Target, an AB hydrolase-1 domain-containing protein from the Terrabacteria group (possibly a single domain): MRTVISKDGTPIAFDQSGQGPALILVAGALCSRLSWSGPELAKLLAPYFTVYNYDRRGRGDSGDTRPYAVMREIEDIEVLIDEAGGSAYLYGHSSGLLLLLKQP

Starting nanobody binder, numbered sequentially along the chain: QVQLQESGGGLVQAGGSLRLSCAASGSGVSIYITGWYRQAPGKEREQVAGISSDGGTSYADSVKGRFTISRDNDTVYLQMNSLKPEDTAVYYCAALALSLGGPLILRRYWGQGTQVTVSS

The predicted pose of the binder on its target:
């Protein structure tokens, strides 16, 4: 387990495994990185990707800074993108991915 | 997918001001955060300022109180006041954007950079 600091100072915990292009797993509602099929997905994807499985803010080993907002969680992923070298594929539970697909 | 066009760099005397502009355009993407980074010779690229799509701003400690980031539609500005020789660097516009065609890819995009030189 490793930790990066988001723009607002919130620590974000993650696991990294595999080799290849970066891929970030996004958990669904109420899940930590360990309480859904994320670790199993990381294992299946590791031969093809460098997989980043993180705890969304307020969950697991990550910090919790309020108020919550979609942009605060996108900033959390931004620091993971920097850790991953500037880009990553996104994959995960559809309820988690709605965070990123919601448009104004 | 994302095009970032910087302008406004140049040579200025210490104590002076410059305003950088970054016009952002893209198809098939959602842009979440746009900002400015700088890189001086022999130094690593560092974040200077950022503005998110909800209007939140952030600044490096070294520029707080002197630099102001703002946005008008698709153009992001960096107003740089009270410039010092140590502000001399190439300034890069950068955007964090999600590609919507095919697999979802979140990426930081970079402009080509604009030189800012502050003379004493």

All structures and binding effects described here were computed rather than measured.

## Trial 1: I105->M

Against the target, the CDR3 variant I105->M was predicted to perform on par with the parent. Methionine preserved the isoleucine's packing on target strand residue Y89 and also reached A88, without evident benefit. The starting design remained the parent.

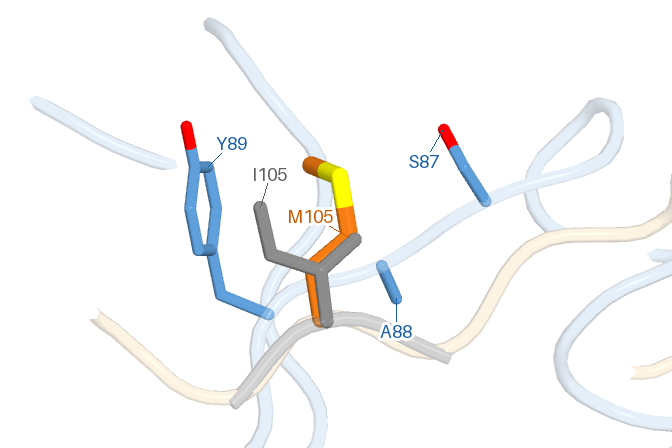
I105->M beside target S87, A88 and Y89, with the old side chain gray, the new one orange and target residues blue. The close-ups each come from a single predicted structure, whose polar contacts are dashed; the discussion ignores those that don't recur across predictions.

## Trial 2: I33->K

I33->K, in CDR1, appeared to leave predicted affinity higher. The isoleucine had only grazed target M71, E75 and E78, whereas lysine formed a salt bridge with E78. Pairing with this acidic helix presumably outweighed the nearby positive charge of target K7. The variant became the parent.

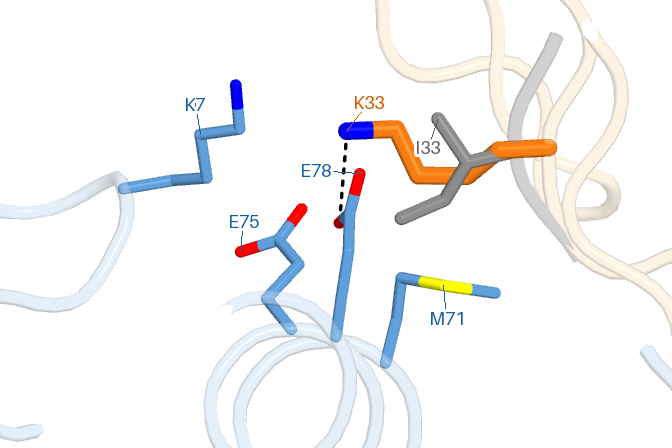
I33->K with target K7, M71, E75 and E78.

## Trial 3: I105->M

Repeated on the new parent, I105->M kept modelled affinity essentially unchanged. Methionine simply took over the packing on target Y89, this time without the A88 contact, and was not retained.

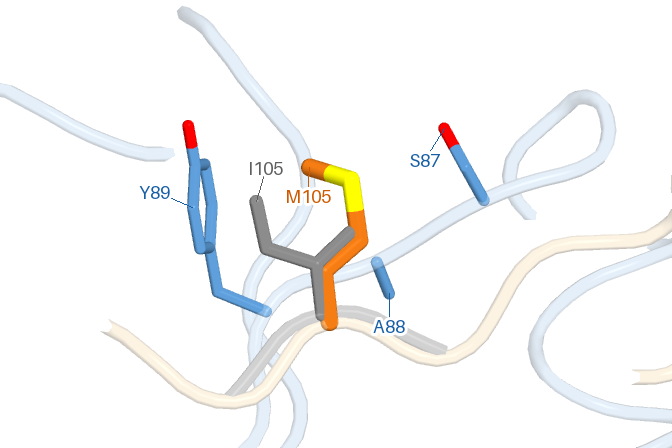
I105->M near target S87, A88 and Y89.

## Trial 4: I105->L

Against the parent, I105->L tied on predicted affinity. Leucine lay against target Y89 and A88, suggesting that similarly sized hydrophobic side chains served this strand surface about equally well. I105 was kept.

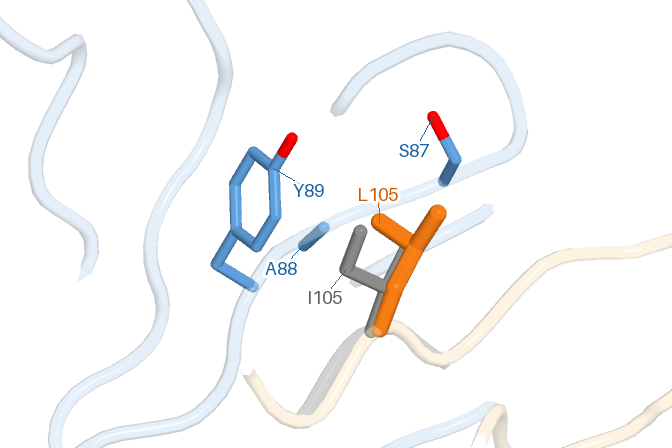
I105->L with target S87, A88 and Y89.

## Trial 5: S53->Y, D54->H, L104->M

The variant combining S53->Y and D54->H in CDR2 with L104->M in CDR3 was predicted to perform far worse than the parent. Binder position 53 moved from target P104 to I74 and K102, and position 54 from M71 to V70. M104 preserved the backbone hydrogen bond with target L90 and added packing on L97.

Despite some new CDR1 contacts, binder Y32, L96 and L106 lost their packing on target I74, I81 and I77, respectively. A poorer fit along this helix may explain the decline, but no substitution could be singled out. All were discarded.

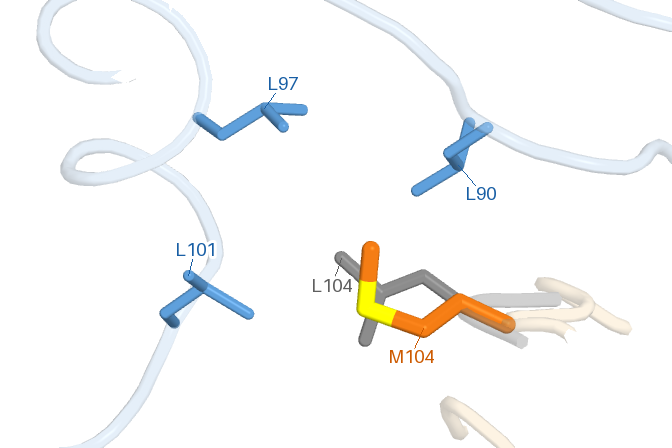
L104->M with target L90, L97 and L101.

## Trial 6: S52->H, P103->V, I105->F

Together, S52->H in CDR2 and P103->V and I105->F in CDR3 left computed affinity much lower. H52 still contacted target M71 and gained a hydrogen bond to E75, although binder D54 lost M71. Both CDR3 replacements stayed on target Y89, with F105 also covering S87 and A88.

These contacts did not explain the drop. Removing the proline might have loosened CDR3, but that was not tested separately. The parent was unchanged.

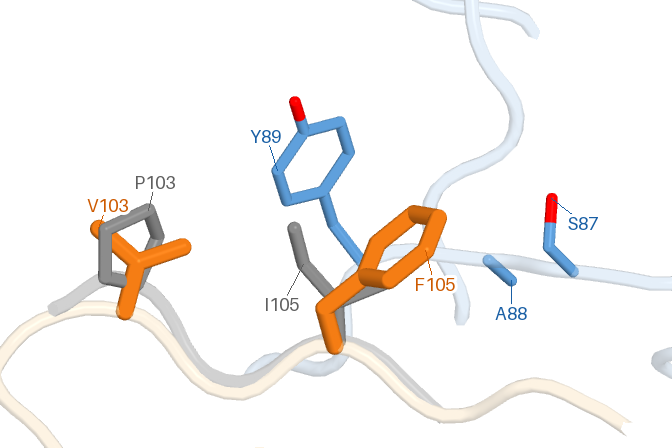
I105->F and P103->V with target S87, A88 and Y89.

## Trial 7: S52->F, S53->W, L104->D

The combination of S52->F, S53->W and L104->D kept predicted affinity about level. F52 extended from target M71 to I74 and E75, while W53 exchanged P104 for I74. D104 retained the backbone bond with target L90 and formed a salt bridge with K102.

Elsewhere, binder K33 gained a salt bridge with target E75, but Y32 lost its hydrogen bond to the target L100 backbone, and binder D54 and L96 lost packing contacts. Gains and losses may have cancelled, and the set was not adopted.

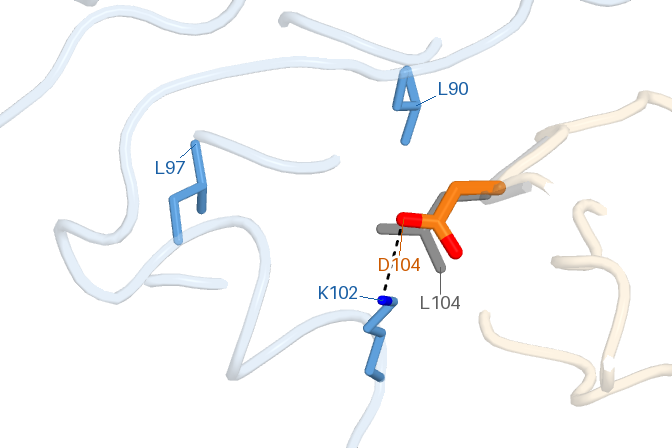
L104->D with target L90, L97 and K102.

## Trial 8: R108->Y

Against the parent, the CDR3 variant R108->Y lost heavily on predicted affinity. The arginine had formed salt bridges with target E78 and D82 and a backbone hydrogen bond with G86. The variant could not be placed reliably on the target, possibly because neutral tyrosine could not replace that charge anchor. R108 was kept.

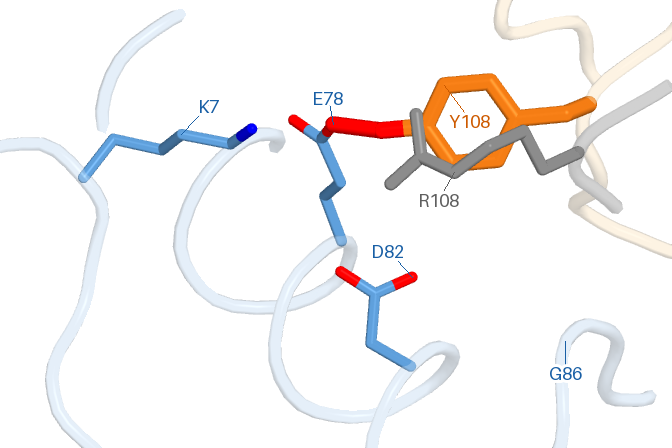
R108->Y with target K7, E78, D82 and G86.

## Trial 9: S30->R, S58->R, L106->I

The variant carrying S30->R in CDR1, S58->R in CDR2 and L106->I in CDR3 was predicted to perform far better than the parent. Neither serine had made a consistent contact in the parent. R30 packed on target L101 and hydrogen-bonded to the backbone of L101, K102 and Q103. R58 rested on target K7 and formed a salt bridge with E75, despite the like charge of R72 nearby. Binder K33 also paired with E75.

Like the leucine, I106 packed on target I77, I81 and L90 and bonded to the A88 backbone. The long reach of the arginines offered a plausible explanation, although individual contributions were unresolved. All three substitutions were carried forward.

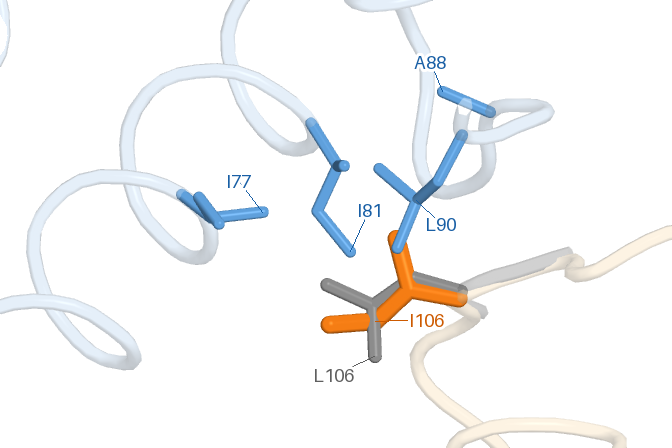
L106->I with target I77, I81, A88 and L90.

## Trial 10: R108->T

R108->T left modelled affinity far lower. Threonine preserved the backbone bond with target G86 but, being short and uncharged, lost the packing on E78 and both salt bridges. Binder K33 also lost its pairing with target E75. The backbone bond alone seemed insufficient, and the substitution was dropped.

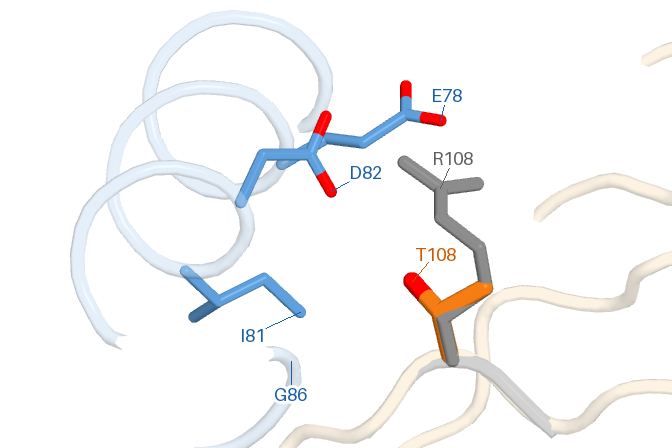
R108->T with target E78, I81, D82 and G86.

## Trial 11: L98->F

In CDR3, L98->F lowered predicted affinity. Phenylalanine packed on target L90, L100 and L101, which the leucine had only brushed. Added hydrophobic contact would ordinarily help, so the contacts did not account for the result, though the ring may have crowded the site. L98 was kept.

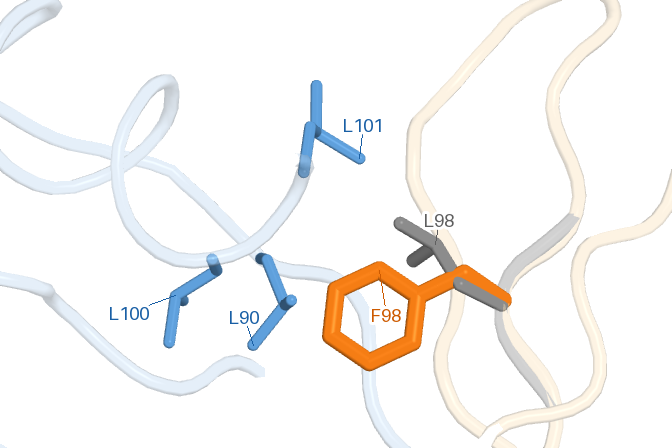
L98->F with target L90, L100 and L101.

## Trial 12: S53->F

Against the parent, S53->F won on computed affinity. The serine had made only marginal contact with target M71 and P104, whereas the ring packed on both, probably covering this nonpolar patch well enough to offset the lost salt bridge between binder K33 and target E75. Tyrosine and tryptophan had contacted target I74 instead, but only in combinations, which prevented direct comparison. The F53 variant became the parent.

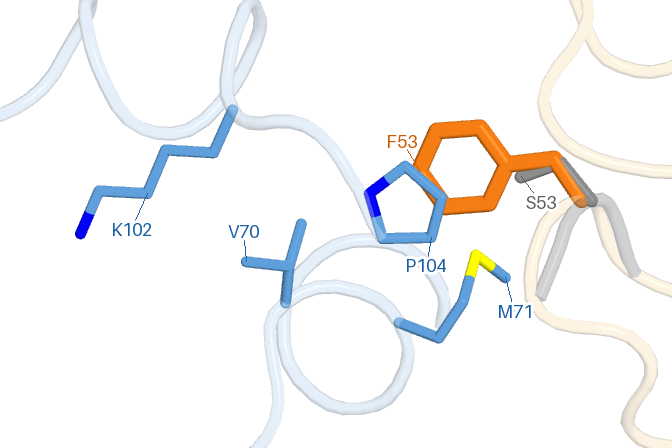
S53->F with target V70, M71, K102 and P104.

## Trial 13: R108->Y

Revisited on this parent, R108->Y was predicted to perform worse. Tyrosine packed on and hydrogen-bonded to target E78, but both salt bridges and the G86 backbone bond disappeared, as did the hydrogen bond from binder framework residue Q47 to target K7. A neutral donor again seemed a poor replacement for arginine, which was retained.

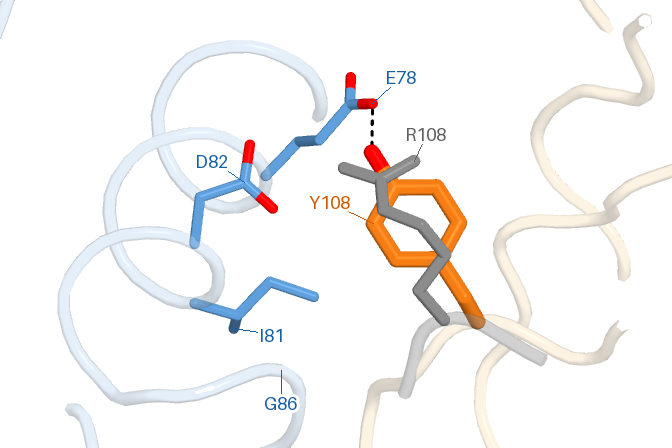
R108->Y with target E78, I81, D82 and G86.

## Trial 14: R58->Y

R58->Y appeared to leave predicted affinity lower. Tyrosine maintained the packing on target K7 and removed the like-charge pairing with R72, but forfeited the E75 salt bridge. The attraction was apparently worth more than the repulsion cost, and R58 was kept.

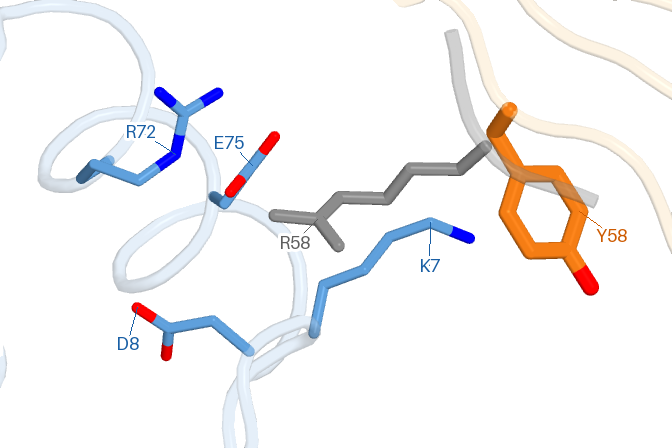
R58->Y with target K7, D8, R72 and E75.

## Trial 15: R58->G, L96->M, R107->P

Combining R58->G with the CDR3 substitutions L96->M and R107->P sharply lowered predicted affinity. In the parent, R58 had engaged target K7 and E75, L96 had packed on E78, and R107 on S87. No dependable binding arrangement emerged for the variant. Glycine removed a salt-bridging side chain, and proline may have distorted the CDR3 segment paired with the target strand, but these effects could not be separated. None was retained.

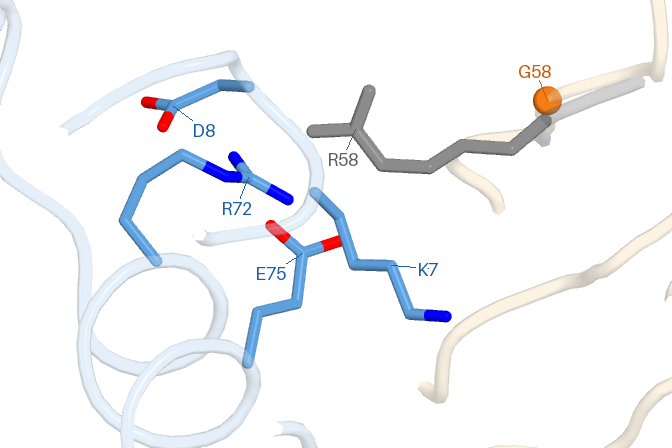
R58->G, laid onto the parent's pose, with target K7, D8, R72 and E75.

## Trial 16: D54->E

Against the parent, D54->E lost on modelled affinity. Glutamate contacted target M71 as aspartate had, and binder R30 gained a hydrogen bond to the target L100 backbone. The contacts left the decline unexplained, and D54 was kept.

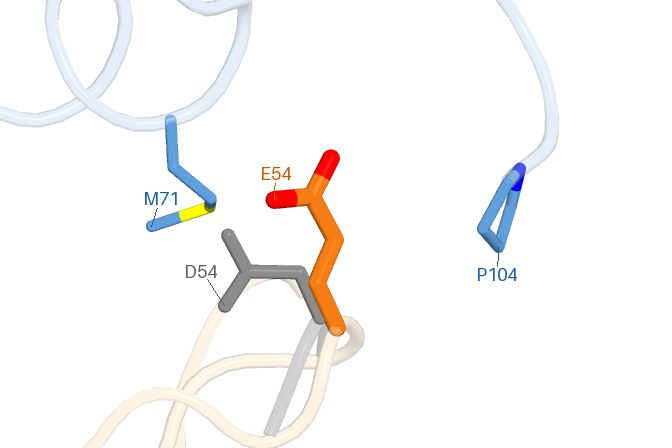
D54->E with target M71 and P104.

## Final design and target preferences

The best design, from trial 12, carried S30->R, I33->K, S53->F, S58->R and L106->I. It had a confidently modelled interface and was predicted to bind far better than the starting nanobody.

Final sequence: QVQLQESGGGLVQAGGSLRLSCAASGSGVRIYKTGWYRQAPGKEREQVAGISFDGGTRYADSVKGRFTISRDNDTVYLQMNSLKPEDTAVYYCAALALSLGGPLIIRRYWGQGTQVTVSS

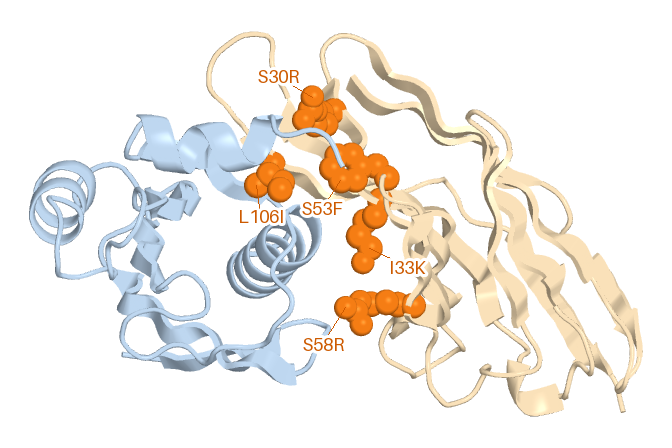
The final complex, with the target pale blue, the binder pale orange and side chains differing from the start as orange spheres.

The predictions favored long, positively charged side chains facing the target's acidic helix: binder K33 at E78, R58 at E75 and especially R108 at E78 and D82. Binder R30, never tested alone, bonded to the backbone near the target's C terminus.

They also favored preserving the CDR3 backbone bonds from binder positions 104, 106 and 108 to target L90, A88 and G86. Branched aliphatic residues at binder position 106 fitted against target I77, I81 and L90, while position 105 accepted isoleucine, leucine or methionine over Y89. Phenylalanine at binder position 53 suited target M71 and P104.

The predictions argued against neutral replacements for binder R58 or R108, phenylalanine at 98 and glutamate at 54. Replacing binder P103 or placing proline at 107 warranted caution, although each was tested only in combination. Additional contacts alone were an unreliable guide to predicted affinity.